# A nanobody against a JAB domain-containing protein

This site asks a binder to cover exposed hydrophobic side chains while satisfying the polar and charged groups around them. Leucine, isoleucine and tyrosine project from a helical stretch, bordered by loops and strands bearing acids, bases and more tyrosines. The target is a JAB domain-containing protein from Moraxellaceae, possibly just one domain of it, and the binder is a nanobody (VHH). All structures here, and all verdicts on whether binding rises, falls or holds, are computed rather than measured.

Target sequence: MIKHIFTFDNLSPIKNILIEDIVIKYMRQYQQIEKGLPEACGILMGEKRGINQEYLILKHISMPQHSDIRQPYYYHRQTKGHQEILNHYHKLTNGTIQYMGEWHTHPQKIAKPSLTDYIAWLQTCKYFSNVVLIFYIVGNEQDWIGIQMNERIFEPIEYELES

Starting nanobody: QVQLVESGGGLVQAGGSLRLSCAASGIIFTNYFMGWYRQAPGKERELVAGIASKSDLAYYADSVKGRFTISRDNAKNTVYLQMNSLKPEDTAVYYCAAQNVRNPALEYWGQGTQVTVSS

Modelled complex:
Amino acid sequence: MIKHIFTFDNLSPIKNILIEDIVIKYMRQYQQIEKGLPEACGILMGEKRGINQEYLILKHISMPQHSDIRQPYYYHRQTKGHQEILNHYHKLTNGTIQYMGEWHTHPQKIAKPSLTDYIAWLQTCKYFSNVVLIFYIVGNEQDWIGIQMNERIFEPIEYELES
Amino acid sequence: QVQLVESGGGLVQAGGSLRLSCAASGIIFTNYFMGWYRQAPGKERELVAGIASKSDLAYYADSVKGRFTISRDNAKNTVYLQMNSLKPEDTAVYYCAAQNVRNPALEYWGQGTQVTVSS
Repeated sequence: MIKHIFTFDNLSPIKNILIEDIVIKYMRQYQQIEKGLPEACGILMGEKRGINQEYLILKHISMPQHSDIRQPYYYHRQTKGHQEILNHYHKLTNGTIQYMGEWHTHPQKIAKPSLTDYIAWLQTCKYFSNVVLIFYIVGNEQDWIGIQMNERIFEPIEYELES
Repeated sequence: QVQLVESGGGLVQAGGSLRLSCAASGIIFTNYFMGWYRQAPGKERELVAGIASKSDLAYYADSVKGRFTISRDNAKNTVYLQMNSLKPEDTAVYYCAAQNVRNPALEYWGQGTQVTVSS
């Protein structure tokens, strides 16, 4: 079972993020490799581990619900599609699986956050005060991942594949 | 035709201030987030500050927090960057950018304005 491991430095509230390869593969089904393909987005779901909850494990995603993640209005109203998926996993796992953040796609080869991404993430983190959220951007060749708590974004300093 | 025209750059002593302006035309201004990027020689372009279309929500890079303030005037289709306590490290070409709130691929750039901070 292939695992993607991202390591953060001492300034970060999180030490490691582990993402199972199948989660990456599900998001990559929506890569914008052809002109005109629409942006895809969804939520990230997983577990927090460790005494200080410093280890994050991504296990599931929701598939695109075209407008929900990008607009605070849909997010506030607990948009039906994504909220139902989250409730399903939360109930199935007796509360172990939690909302962990958001993912979306970019049409560029190397994904980087846009102006729109930074502003939207600030808005999301305002609703989740003092909570660490994962943001994942799928590129056509290279993805981007970061975490955010309040107004501060942290990027990993190291990446490994583990079997 | 979309145009973003920056002004207000120049040479300033360290510790000084400058105010950049970017006038937008050819877009529905309130449909766009506005931002300022900068690029120093030999470095990649970086987002310095960004501002939402409908609220006072603003993003700032860590390197400029507390010193720079972004604002917008939707009646004048103009975004501003007030730069205080300038450092030599702030020397760069500053670019105005507009990005559509619904479709980030719809993005426009100004031609840039040089800011040079001497020690």

Numbering runs sequentially along each chain and follows no antibody scheme. Each round alters the incumbent, the best design so far.

## CDR3 and the edge of the site

Round 1 puts glutamate in place of the binder's Gln99 and arginine in place of Pro104. Gln99 hydrogen-bonds to target Thr116 and the backbone of Leu115 and Thr116, and lies against Leu115; Pro104 rests on Thr116. Predicted binding is greatly improved, and both changes enter the incumbent.

Glu99 keeps the glutamine's contacts. Arg104 forms a salt bridge with target Glu39, packs against Tyr73 and bonds backbone to backbone with it, while binder Arg102 settles onto target Tyr74. Arginine offers a long, positively charged side chain and a backbone NH that proline lacks. That plausibly explains the gain, though this round cannot separate the two changes.

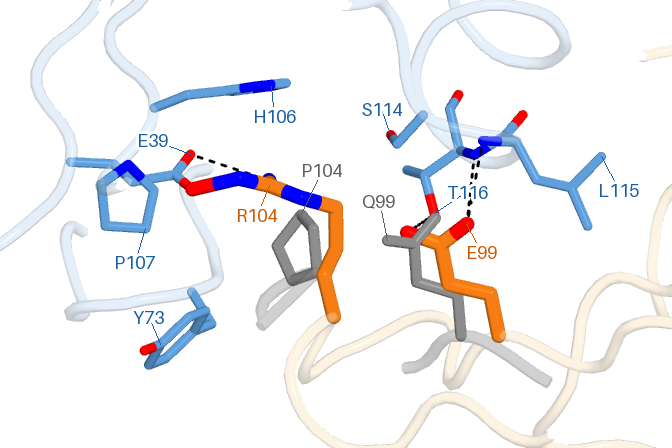
Arginine in place of Pro104 and glutamate in place of Gln99, with old side chains gray, new ones orange and target residues, including Glu39, Tyr73, Leu115 and Thr116, blue. Each close-up shows one of several predicted models, with close polar atoms joined by dashes; only those that persist from model to model count as bonds in the text.

Round 2 tries serine in place of the binder's Ala105, which sits against target Tyr73. Predicted binding is essentially unchanged, so alanine stays. Serine touches the same ring, and its hydroxyl appears to add nothing useful.

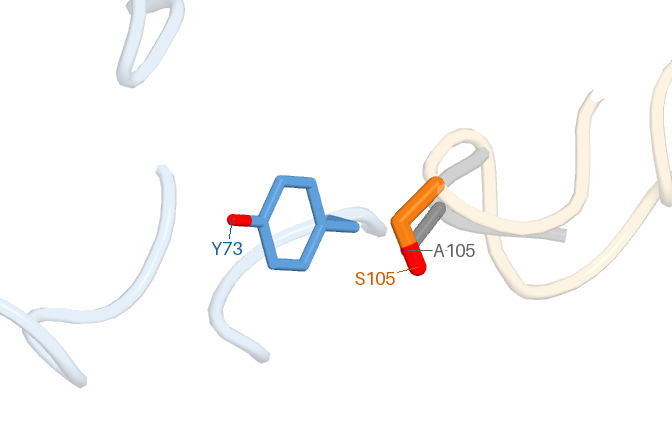
Serine in place of Ala105, beside target Tyr73.

Round 3 brings phenylalanine in place of the binder's Arg102 and methionine in place of Asn103. The arginine lies on target Tyr74, and the asparagine only grazes Tyr73. Predicted binding is sharply reduced, and the pair is dropped. The complex cannot be modelled with confidence, leaving no contacts to interpret. Hydrophobic residues may look suited to nearby tyrosines, but one or both could disturb the loop.

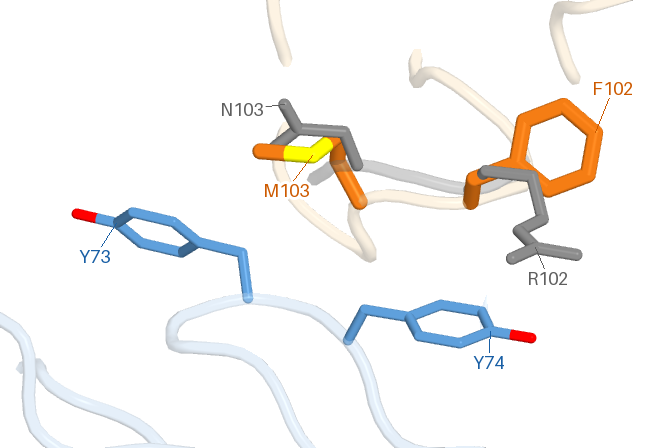
Phenylalanine in place of Arg102 and methionine in place of Asn103, with target Tyr73 and Tyr74.

## The helical face and its surroundings

Round 4 places asparagine in place of the binder's Phe33, a CDR1 residue covering target Leu115, Thr116 and Ile119. The result is much reduced predicted binding, and the incumbent stands.

Asn33 still touches Leu115 and Ile119 and now hydrogen-bonds to Thr116. In CDR3, Arg104 gains a salt bridge to target Asp117 but loses its backbone bond to Tyr73, and Arg102 leaves Tyr74. Thinner hydrophobic cover and a shifted CDR3 may both contribute.

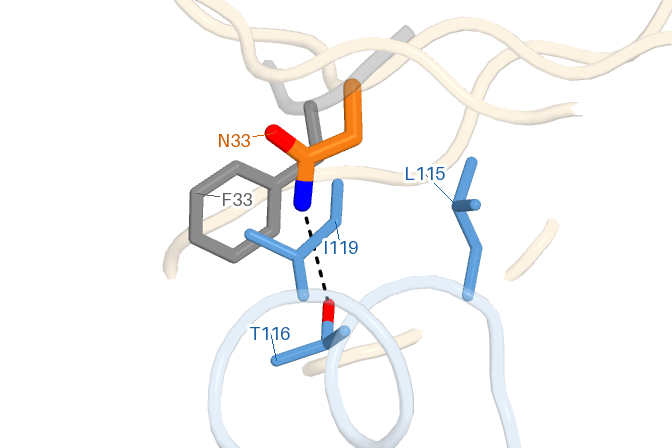
Asparagine in place of Phe33, facing target Leu115, Thr116 and Ile119.

Round 5 combines asparagine in place of Phe33 with glutamate in place of the binder's Asn100. The phenylalanine covers the same helical patch as before, while Asn100 merely brushes target Thr116. Predicted binding is improved, and both changes are carried forward.

Asn33 makes the contacts seen in round 4, but this time the Tyr73 backbone bond and the Tyr74 packing survive. Glu100 is the only difference between those two designs, yet it has no stable contact with the target. Its effect is presumably indirect, perhaps through the shape of CDR3.

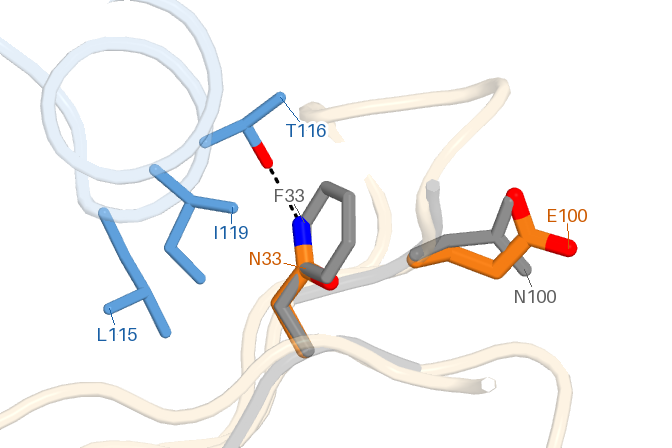
Asparagine in place of Phe33 and glutamate in place of Asn100, with target Leu115, Thr116 and Ile119.

Round 6 uses leucine in place of both Ile51 and Ala105 of the binder. Ile51 has only a glancing contact with target Ile119, and Ala105 lies on Tyr73. The pair gives reduced predicted binding and is set aside. Each leucine retains its predecessor's contact, and Arg104 even gains a salt bridge to target Asp117, so the contacts do not account for the loss.

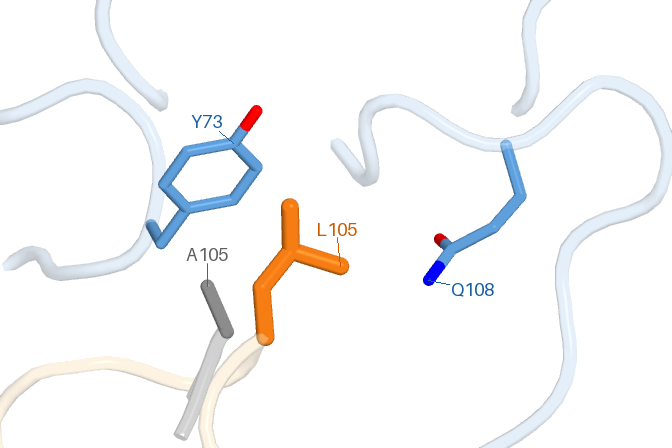
Leucine in place of Ala105, near target Tyr73 and Gln108.

Round 7 has valine in place of the binder's Gly50, a CDR2 residue that scarcely reaches target Leu115 and Ile119. Predicted binding comes out improved, and valine joins the incumbent.

Val50 packs against Leu115, Tyr118 and Ile119. Its neighbours on the binder adjust: Tyr37 meets Leu115 and Ala52 meets Ile119, while Asn33 gives up its packing on those residues and Leu47 leaves Leu115. The compact, branched side chain probably fills a hydrophobic gap that glycine leaves open.

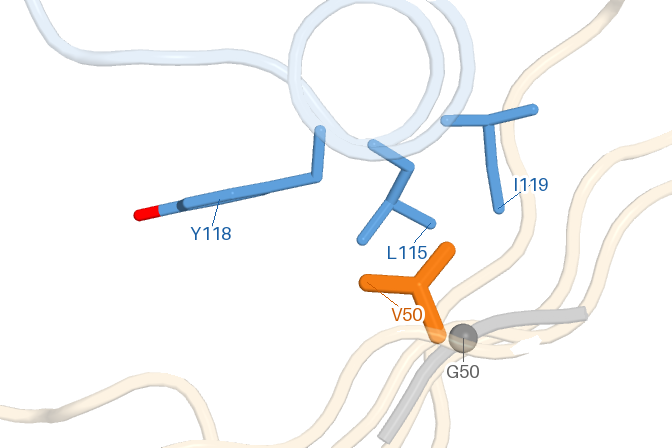
Valine in place of Gly50, against target Leu115, Tyr118 and Ile119.

Round 8 introduces leucine in place of the binder's Tyr59 and proline in place of Ala98. Tyr59, in CDR2, lies against target Tyr118 and Ile153; Ala98 hardly contacts Leu115. Predicted binding is greatly reduced, and neither is kept.

Leu59 touches Tyr118, Leu122 and Glu151 but not Ile153, and Val50 loses Tyr118. Pro98 remains marginal to the interface, although its rigid backbone could distort the base of CDR3. Either change might be responsible on this evidence.

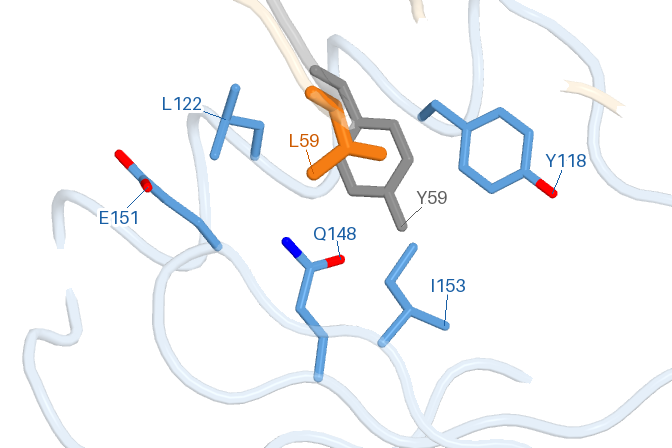
Leucine in place of Tyr59, among target Tyr118, Leu122, Glu151 and Ile153.

Round 9 takes tryptophan in place of the binder's Tyr59 and valine in place of Asn103. The tyrosine spans target Tyr118 and Ile153, and the asparagine skims Tyr73. A large reduction in predicted binding follows, leaving the incumbent as it is.

Trp59 keeps the tyrosine's partners and Val103 packs on Tyr73, but Val50 loses Tyr118 and binder Glu44 loses its salt bridge to target Lys112. The larger ring may shift the nanobody. Alternatively, CDR3 may depend on Asn103, which is also replaced in round 3.

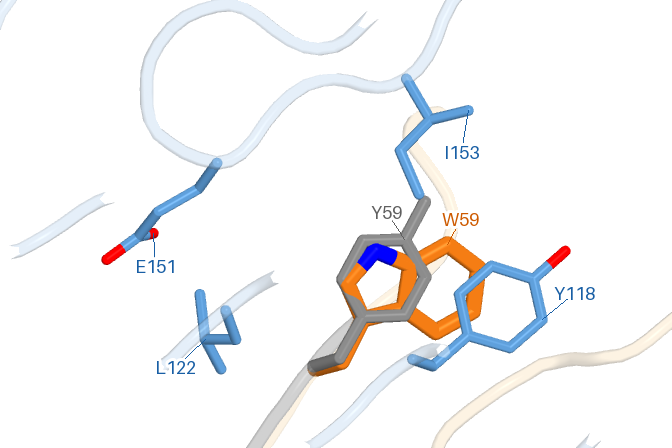
Tryptophan in place of Tyr59, with target Tyr118, Leu122, Glu151 and Ile153.

## CDR3 and CDR2 across the site

Round 10 sets threonine in place of the binder's Ala97 and tyrosine in place of Glu100. The old residues lie at the fringe of target Leu115 and Thr116, respectively. Predicted binding stays roughly level, and the incumbent is retained. Both new side chains remain peripheral, and Glu99 regains a bond to the Leu115 backbone. Despite round 5, position 100 does not seem to require a negative charge in this setting.

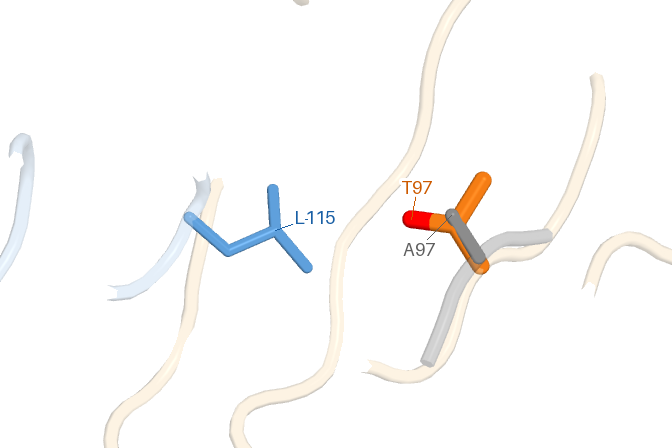
Threonine in place of Ala97, near target Leu115.

Round 11 pairs tryptophan in place of the binder's Ile51 with glycine in place of Arg104. Ile51 just brushes target Ile119. Arg104 by now forms salt bridges with Glu39 and Asp117, a hydrogen bond with Ser114 and the backbone bond with Tyr73. Predicted binding is severely reduced, and both changes are discarded.

No reliable pose emerges. Glycine removes the charged side chain and may loosen the loop, while tryptophan could crowd the nanobody's own fold.

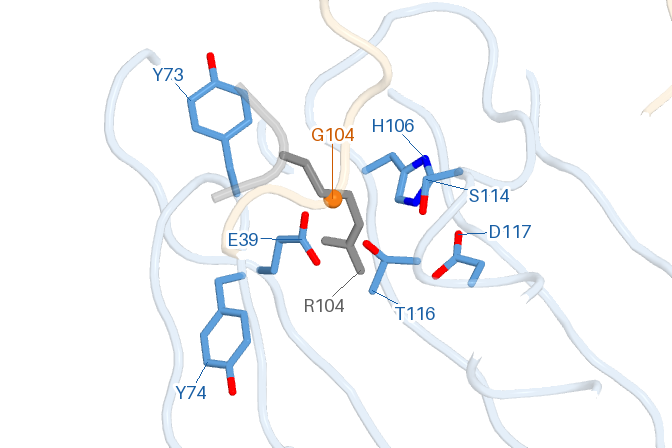
Glycine in place of Arg104, with target Glu39, Tyr73, Ser114 and Asp117.

Round 12 returns to two starting residues, with glycine in place of the binder's Val50 and proline in place of Arg104. The valine contacts target Leu115, Tyr118 and Ile119, and the arginine engages Glu39, Asp117, Ser114 and Tyr73. Predicted binding is strongly reduced, so valine and arginine remain.

Gly50 barely reaches the helix, and Pro104 only rests on Thr116. Asn33 and Leu47 resume their earlier packing, apparently without making up for the lost hydrophobic filling and polar bonds.

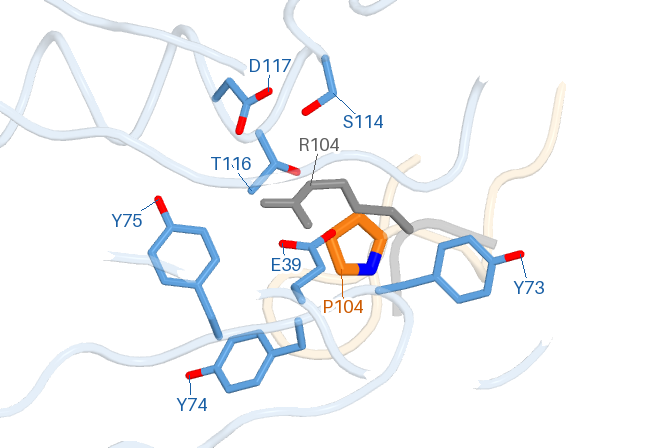
Proline in place of Arg104, with target Glu39, Tyr73, Thr116 and Asp117.

Round 13 tests aspartate in place of the binder's Glu99, which hydrogen-bonds to target Ser114, Thr116 and the Thr116 backbone, and lies against Leu115. With this single change, predicted binding is reduced, and glutamate is kept.

Asp99 still bonds to Thr116 and picks up the Leu115 backbone, but it misses Ser114, and the Glu44 salt bridge to target Lys112 disappears. Since the charge is the same, the shorter reach is the likely cause.

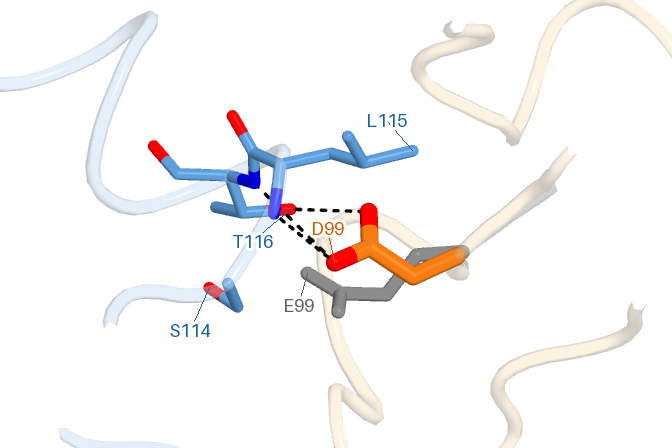
Aspartate in place of Glu99, beside target Ser114, Leu115 and Thr116.

Round 14 involves valine in place of the binder's Leu57 and leucine in place of Tyr59. Leu57 lies along target Leu122, Gln123 and Lys126, and Tyr59 against Tyr118 and Ile153. Predicted binding is about the same, and neither change is adopted.

Val57 touches only Leu122. Leu59 repeats its round 8 contacts, and Val50 again loses Tyr118. This edge seems to tolerate smaller hydrophobic residues, which points to Pro98 as the likelier problem in round 8, unless Val57 compensates here.

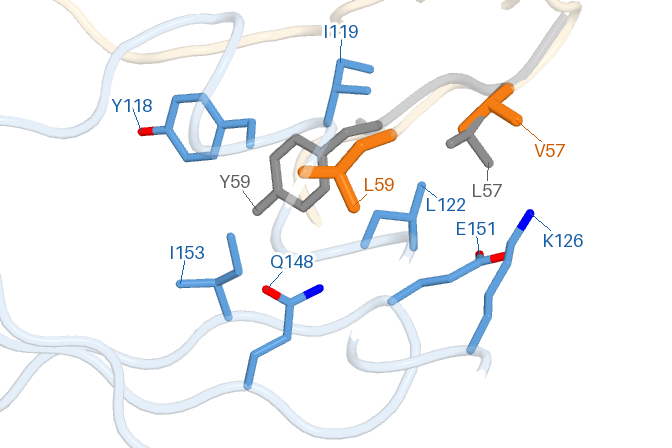
Leucine in place of Tyr59 and valine in place of Leu57, with target Tyr118, Leu122, Lys126 and Ile153.

Round 15 supplies arginine in place of the binder's Glu100 and alanine in place of Arg104. Glu100 grazes target Thr116, while Arg104 bonds to Glu39, Asp117, Ser114 and the Tyr73 backbone. Predicted binding is reduced, and the incumbent carries on.

Ala104 preserves the backbone bond but none of the side-chain bonds, and Arg100 makes no replacement salt bridge. The loss is milder than in the designs with glycine or proline at 104. This suggests that the backbone pairing has value of its own, though each design carries a different second change.

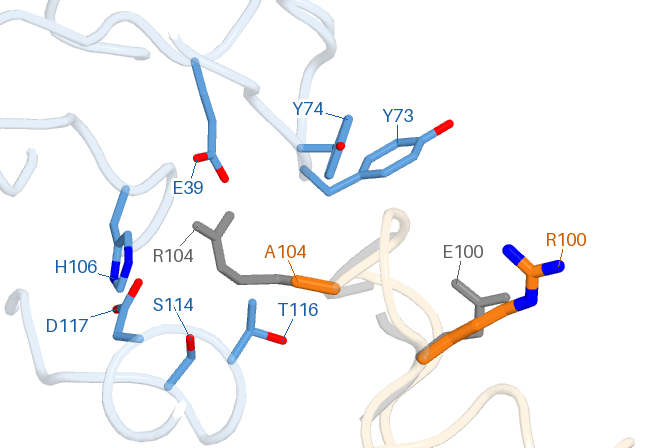
Alanine in place of Arg104 and arginine in place of Glu100, with target Glu39, Tyr73, Thr116 and Asp117.

Round 16 puts methionine in place of the binder's Val50 and histidine in place of Glu99. Val50 sits among target Leu115, Tyr118 and Ile119; Glu99 lies on Leu115 and bonds to Ser114 and Thr116. Predicted binding is much reduced, and both changes are rejected.

Met50 keeps the valine's partners. His99 bonds to the Leu115 backbone but no longer to Ser114 or Thr116. Binder Tyr59 also loses Tyr118, and Glu44 loses Lys112. Missing hydrogen bonds, added bulk or both could be the cause.

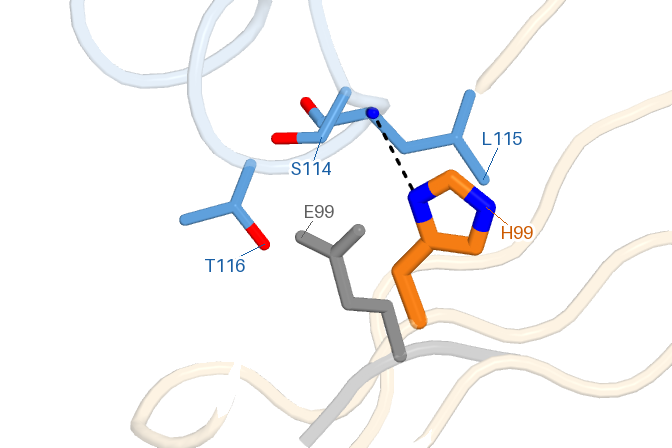
Histidine in place of Glu99, beside target Ser114, Leu115 and Thr116.

## The whole interface

The best design is the incumbent from round 7, which differs from the start by Asn33, Val50, Glu99, Glu100 and Arg104. Its predicted binding is greatly improved over the starting nanobody's, and its interface is modelled with confidence.

Final nanobody: QVQLVESGGGLVQAGGSLRLSCAASGIIFTNYNMGWYRQAPGKERELVAVIASKSDLAYYADSVKGRFTISRDNAKNTVYLQMNSLKPEDTAVYYCAAEEVRNRALEYWGQGTQVTVSS

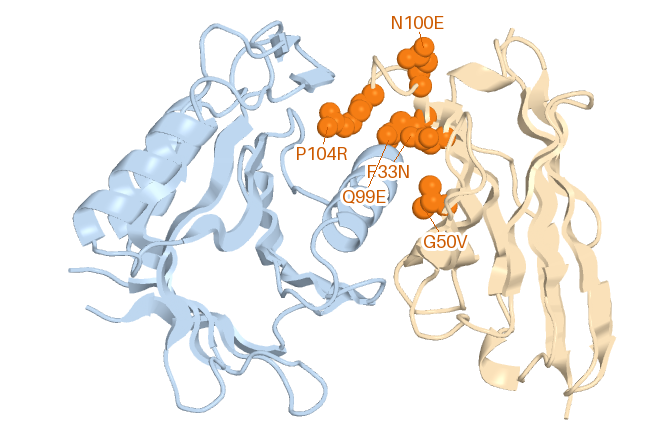
The whole final complex, with the target pale blue, the binder pale orange and the side chains that differ from the start as orange spheres.

The predictions favor a compact hydrophobic residue at binder position 50, against target Leu115, Tyr118 and Ile119, supported by Tyr37, Leu47 and Ala52. Positions 57 and 59 extend that cover and tolerate valine and leucine together. Binder Glu44, Asp62 and Lys65 pair with target Lys112, Arg152 and Glu151, respectively, although no round changes them.

In CDR3, the predictions favor glutamate at 99, long enough to bond with both Ser114 and Thr116. They also favor arginine at 104, whose charge meets Glu39 and Asp117 while its backbone pairs with Tyr73. Arg102 and a small residue at 105 lie against target Tyr74 and Tyr73. Asparagine at 33 bonds to Thr116, but it is favored only when position 100 changes too.

The clearest things to avoid are glycine at 50, aspartate at 99 and Asn33 alongside Asn100. Losing Arg104, placing proline at 98, or replacing Ile51 or Asn103 also accompanies reduced predicted binding, though only in paired changes where the cause is less certain.